# Substitutions in a minibinder directed at a GspG domain protein

The target was a type II secretion system protein GspG C-terminal domain-containing protein from Verrucomicrobiota.

Target sequence: MRTLLLLALLVAALPGCKKRPAPEAPASVQPATPPDPQRDLAELSMAVRAYYLSQGKHPATLDDLVQARCIYRLPTAPPGKKYAIDAKKLEAVLVDQ

Starting binder sequence: GQEEEEEEEEEAKKLREKLKILLDLLKEFKKMRRDSPPPAFMKRLLRRIVRMIVHEYHHHHHHNEEEQEEIKELLEEILEIAEEIFNQ

Backbone model:
Amino acid sequence: MRTLLLLALLVAALPGCKKRPAPEAPASVQPATPPDPQRDLAELSMAVRAYYLSQGKHPATLDDLVQARCIYRLPTAPPGKKYAIDAKKLEAVLVDQ
Amino acid sequence: GQEEEEEEEEEAKKLREKLKILLDLLKEFKKMRRDSPPPAFMKRLLRRIVRMIVHEYHHHHHHNEEEQEEIKELLEEILEIAEEIFNQ
């Protein structure tokens, strides 16, 4: 009765990927997008909490979050600002550089 | 005796704290998912954390019925949200 574990059902058939390489757009200078601190703080704060839950201690630096794979990469802070960790609240904050 | 009782009480308080943090984290992730799909990387991380906390719960020495009931209620809510996040 266990002949088929139908794993295939979950095959993400994001199928039909016609492998047409997208033509590369002409070289253009993309304007820098401004930082989005509200979104970035939320993402960093989630990462701080995930780090705490997985490591049993708060992170000491933002790089700890990347090394523990609690965030994909660190966001860029606005000019004159930097992100920091508030260990007591287990959240990220935006502070003056 | 008294030292063992204090250790067990502190462990229970710590587990309850972790469950509250995890519950809030899952709620925030679910909210973020609705606005934009988060990367699969974060979803795998959260699944690992839920597994770790459930394992900790099963190894936890139970002290009294009120505290155990509160911890159980938090865990049940966590598992409901986790099922919604991970079993789609």

All structures and effects on binding described here were predicted by computer, and none was measured.

1. The mutant F41Y/I49Y ranked far lower than the starting design, which served as the initial reference. F41, in a binder loop, had rested against target R69, C70, I71 and Y72. Tyrosine kept I71 and Y72 and formed a hydrogen bond to target E43, but left R69 and C70. In the binder's second helix, I49 had covered target A50 and L53, and Y49 also reached S54, which binder M52 no longer touched. Binder E17 gained a hydrogen bond to target Y52. The new polar contacts may have been poor compensation for disturbed nonpolar packing, although the penalty could not be assigned to either substitution. Neither was kept.

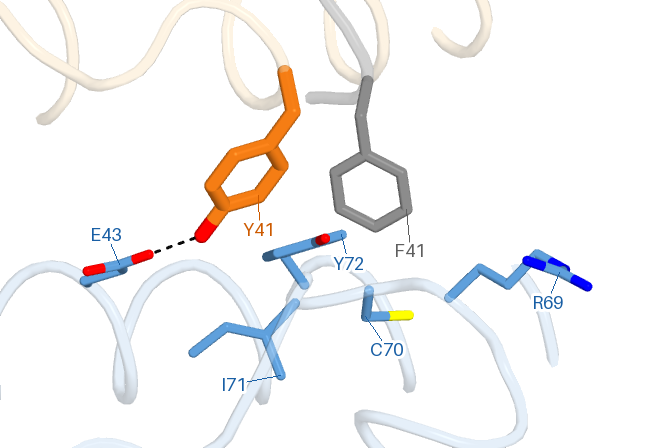
F41Y with target E43, R69, C70, I71 and Y72, showing the old side chain in gray, the new one in orange and the target's residues in blue. These views use one predicted model apiece and draw its polar contacts as dashes; a bond that most other predictions lack is treated as absent in the text.

2. The substitution I21→T was predicted to be harmless, ranking about level with the reference. Isoleucine, in the binder's first helix, had lain against target R49, Y52 and L53. The smaller, more polar threonine retained R49 and L53 but fell short of Y52. Reaching that aromatic ring from this position therefore seemed to matter little. With nothing gained, the reference kept isoleucine.

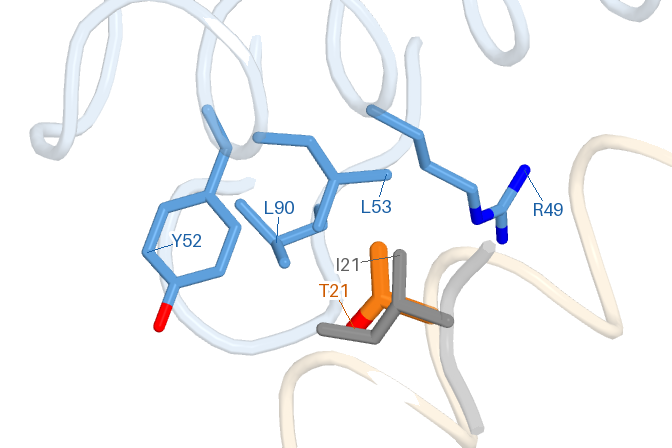
I21→T with target R49, Y52, L53 and L90.

3. With K18→F, also in the first helix, the binder ranked far lower. Lysine had leaned on target L53, presumably through the hydrocarbon stem that carries its charged tip. The mutant could not be placed on the target with confidence, so no new contacts could be read from it. A flexible chain able to cover a leucine while leaving its charge in water may have suited this spot better than a rigid ring. K18 was retained.

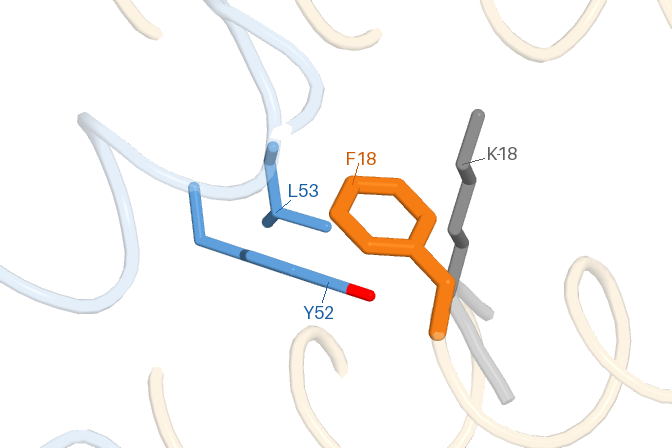
K18→F laid onto the earlier design's pose, with target Y52 and L53.

4. The mutant I21→F ranked about the same as the reference. Phenylalanine preserved the isoleucine's contacts with target R49, Y52 and L53 and extended to L90, in a target strand, while binder E28 lost touch with target M46. Together with the threonine result, this suggested that position 21 had room for side chains of quite different sizes, and that covering more surface there was not in itself an advantage. The substitution was not carried forward.

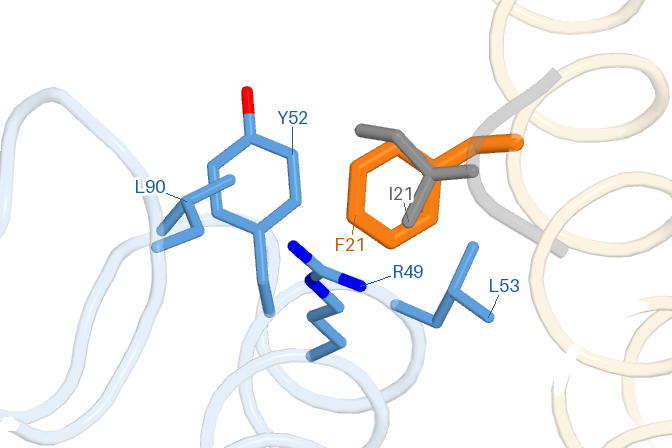
I21→F with target R49, Y52, L53 and L90.

5. H62→F was predicted to be helpful, and this mutant became the reference. Position 62 lay in the loop after the binder's second helix, and neither histidine nor phenylalanine made a persistent contact with the target. The contacts offered no explanation for the gain.

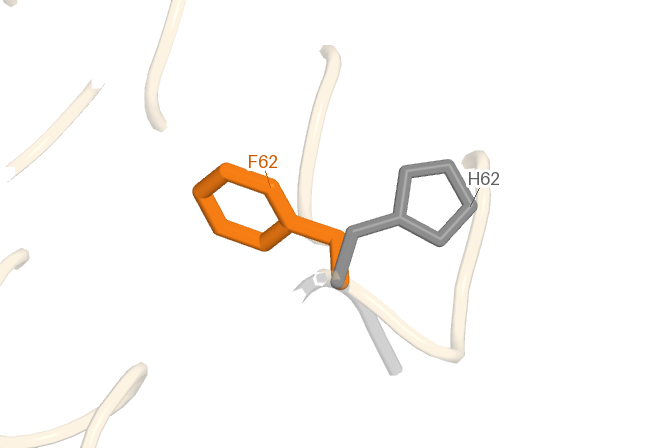
H62→F, with no target residue near enough to be drawn.

6. M42→I, in the binder's second helix, ranked lower than the reference carrying F62. Methionine had only grazed target C70, and isoleucine grazed target M46 instead, but the binder as a whole settled differently. Binder R48 gained a hydrogen bond to the backbone of target A68, while binder E28, M32 and I49 lost their respective contacts with target M46, E43 and S54. Isoleucine branches close to the backbone and is less adaptable than methionine, which may have forced the rearrangement. M42 stayed.

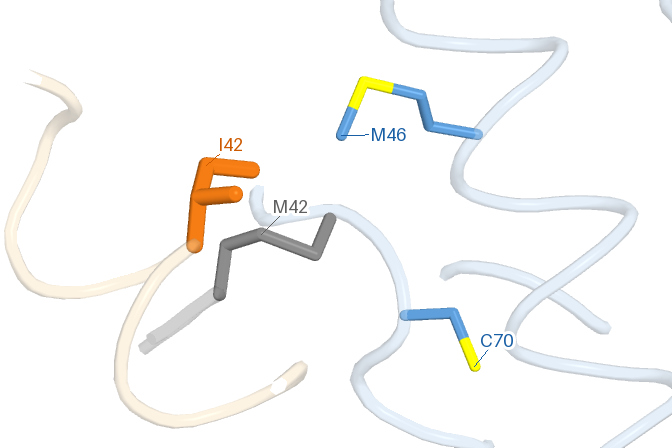
M42→I with target M46 and C70.

7. The double substitution E28L/F41N ranked higher and was adopted as the reference. In the binder's first helix, E28 had touched target M46, and leucine met both M46 and A42. In the loop, F41 had been lying against target I71 and Y72, whereas asparagine had no lasting partner. Binder P39 now met target E43 and M46, and binder M42 also closed on M46. Exchanging a carboxylate for a hydrocarbon beside an alanine and a methionine made chemical sense, and a smaller residue at 41 may have let its neighbours approach. Neither substitution was tested alone, so the credit belonged to the pair.

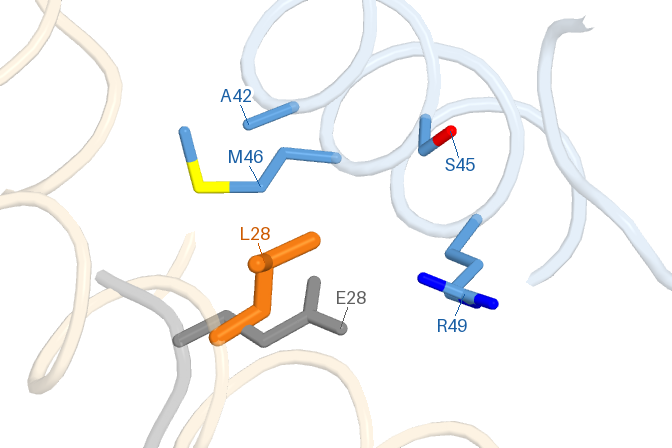
E28→L with target A42, S45, M46 and R49.

8. P39S/L45A was predicted to be harmful relative to the new reference. Binder P39, in the loop ahead of the second helix, had covered target E43 and M46, but serine only brushed E43. Binder L45, within that helix, had bridged target A50 and C70, and alanine held neither. Binder M42 picked up target A47, while binder L28 lost target A42 and binder M32 lost target R39. Both substitutions removed nonpolar surface, a plausible cause of the decline, although their shares were not separated. Both were discarded.

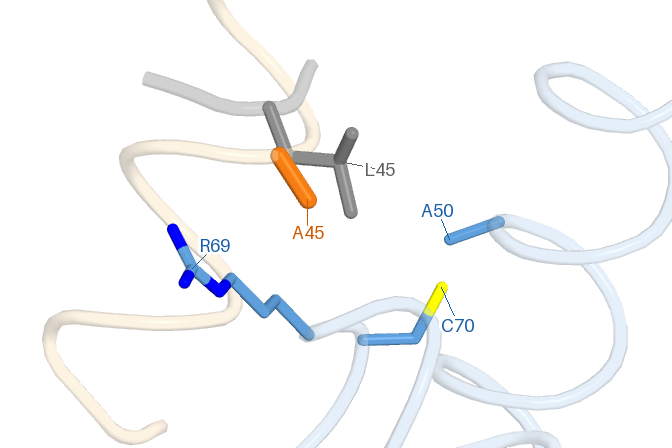
L45→A with target A50, R69 and C70.

9. The conservative substitution L28→I ranked lower. Leucine had spanned target A42 and M46, whereas isoleucine touched M46 alone. Because the two side chains are equal in size and similarly hydrophobic, the difference pointed to shape. Leucine branches farther from the backbone, which may have placed its methyl groups better, and it is also generally more at home in a helix. The reference kept L28.

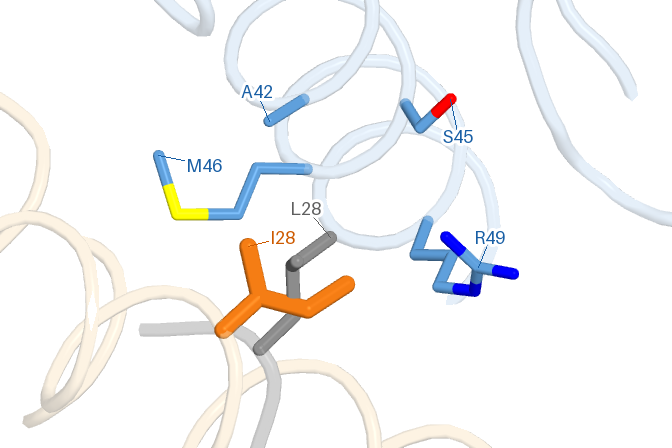
L28→I with target A42, S45, M46 and R49.

10. H58→L left the ranking essentially unchanged. The residue sat late in the binder's second helix and had no regular contact with the target as either histidine or leucine. Added hydrophobicity appeared to offer nothing where there was no partner surface to cover, and it was not adopted.

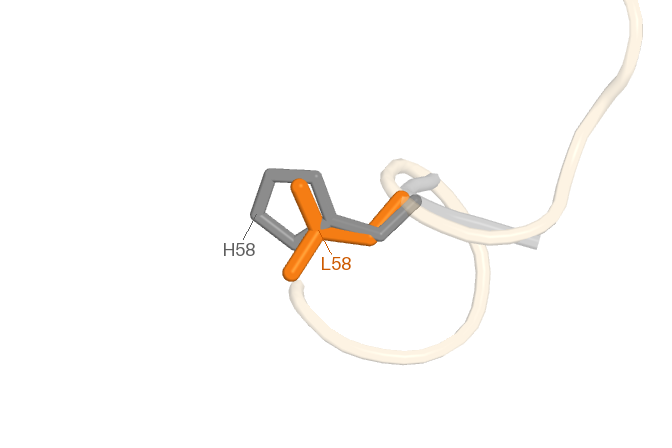
H58→L, with no target residue within drawing range.

11. Combining the same substitution with another, as H58L/Q68E, was predicted to be harmless. Position 68 belonged to the binder's third helix, and like position 58 it formed no stable contact with the target before or after. Introducing a negative charge alongside the leucine thus had no evident effect, and the reference stood.

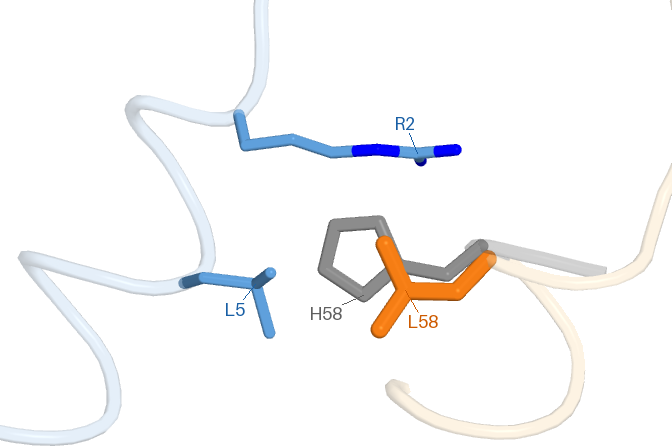
H58→L with target R2 and L5, the old binder laid onto the new pose.

12. On its own, Q68→E again ranked level with the reference. Glutamine and glutamate, alike in shape but different in charge, both stayed clear of the interface. With each substitution neutral singly, the preceding double mutant was unlikely to have concealed a gain cancelled by a loss. Q68 remained.

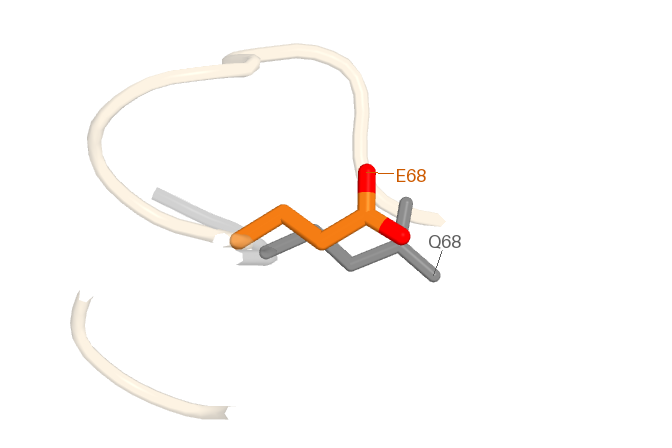
Q68→E, with no target residue close enough to show.

13. L25E/L28D, both in the binder's first helix, was predicted to be strongly harmful. L25 had lain across target M46, R49 and A50. Glutamate kept only R49, with which it formed a salt bridge, and aspartate at 28 gave up the leucine's hold on target A42 and M46. The binder shifted, separating its M32 from target R39 and M46 and its P39 from target E43. New hydrogen bonds ran from binder K14 and R48 to the backbone of target G56 and A68, respectively, and from binder E17 to target Y52. These polar gains apparently could not repay the loss of nonpolar cover around M46, where carboxylates would be costly to bury. Both leucines were retained.

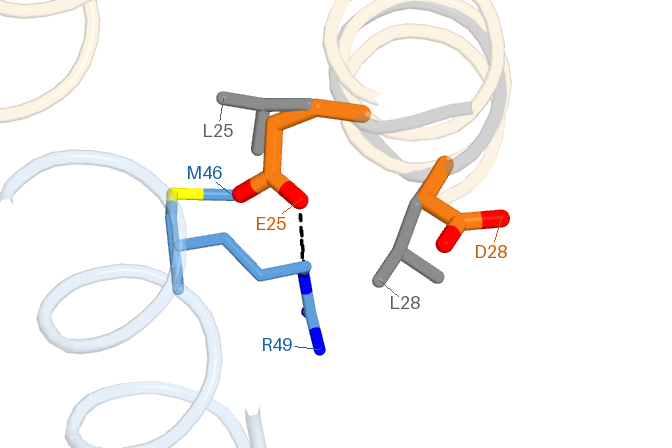
L25E/L28D with target M46 and R49, the old binder laid onto the new pose.

14. K14→R made no appreciable difference to the ranking. Neither side chain at this first-helix position engaged the target consistently, and the exchange preserved the positive charge, so a neutral result was unsurprising. The reference kept lysine.

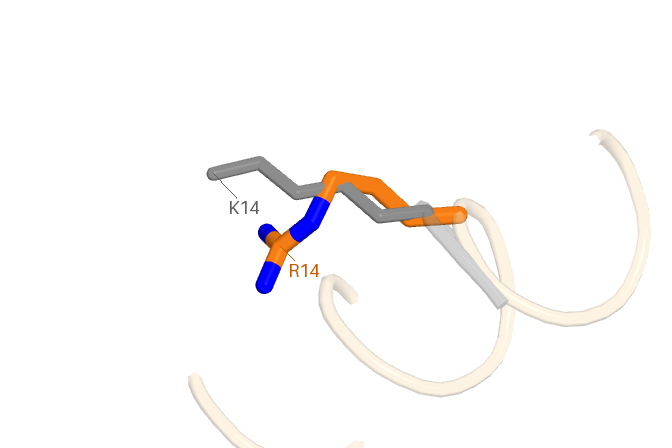
K14→R, with no target residue near enough to appear.

15. The mutant P39E/I53Y ranked alongside the reference. Glutamate in the binder loop abandoned the proline's contacts with target E43 and M46. In the second helix, binder I53 had scarcely reached target L53, whereas tyrosine lay against it and formed a hydrogen bond to its backbone. Binder M52 gained target S54, and binder L28 lost target A42. Gains at one end of the site may have offset losses at the other, or neither may have mattered much. Proline at 39 and the contact with A42 were at least dispensable in this combination, which was not carried forward.

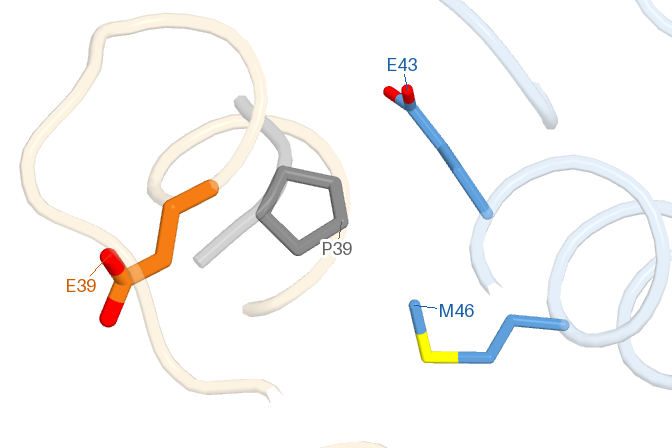
P39→E with target E43 and M46.

16. K18E/L22R ranked far lower than the reference. Both original residues, a turn apart in the binder's first helix, had been in contact with target L53, and the mutant yielded no reliable bound arrangement. Glutamate shortened the hydrocarbon stem at 18 and reversed its charge, while arginine put a charge where leucine had met leucine. Either could have spoiled the cover over L53, and the result echoed the sensitivity seen with K18→F. Neither substitution was kept.

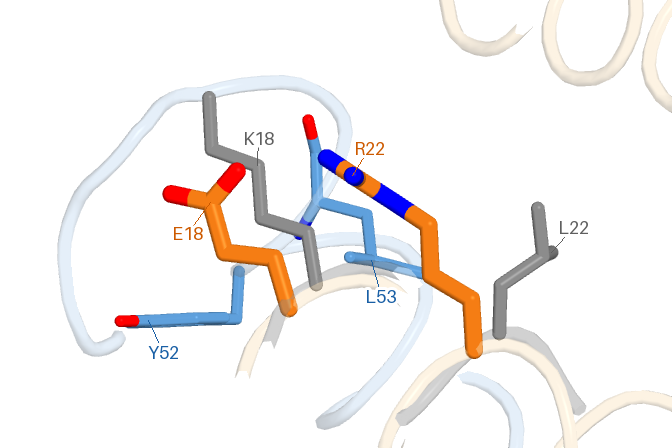
K18E/L22R laid onto the earlier design's pose, with target Y52 and L53.

The best design overall was mutant 7, which carried E28L/F41N/H62F relative to the start. It ranked higher than the starting design, and its interface was predicted with confidence.

Final binder sequence: GQEEEEEEEEEAKKLREKLKILLDLLKLFKKMRRDSPPPANMKRLLRRIVRMIVHEYHHHHFHNEEEQEEIKELLEEILEIAEEIFNQ

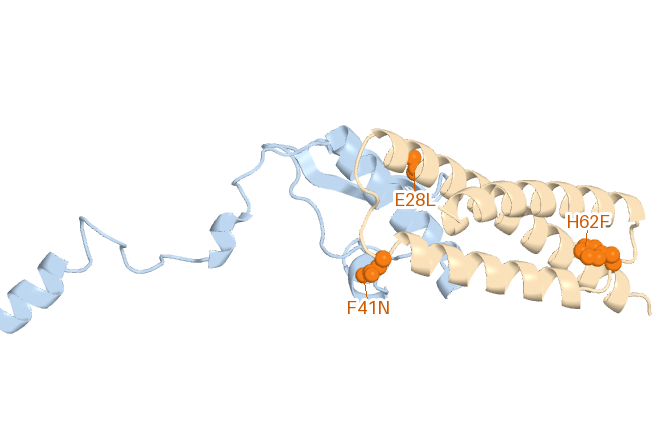
The whole final complex, with the target in pale blue, the binder in pale orange and the side chains that differ from the start as orange spheres.

The predictions favored close, mostly nonpolar cover of the target's helical face at M46, A50 and L53. Binder L25, L28, F29, M32, P39 and M42 surrounded target M46, with leucine preferred to isoleucine at 28 and methionine preferred to isoleucine at 42. Binder L25, M42, L45 and I49 covered target A50, and L45 also reached C70. Binder K18, I21, L22 and I49 enclosed target L53, where lysine was the favored residue of those tried at 18, while position 21 accepted smaller or larger uncharged side chains. At the polar edge, binder S36 and the backbone of P37 formed hydrogen bonds to target R39. The favored design also had asparagine at 41, tested only together with L28, and phenylalanine at 62, whose benefit the contacts did not explain.

The predictions disfavored acidic residues at binder positions 25 and 28 together, phenylalanine at 18, the pairing of E18 with R22, tyrosines at both 41 and 49, and shrinking 39 and 45 at once. The substitutions tried at 14, 58 and 68, away from the interface, brought no advantage. Wherever a new salt bridge or hydrogen bond came with a loss of nonpolar packing, the mutant ranked no higher, so the predictions favored preserving that packing first.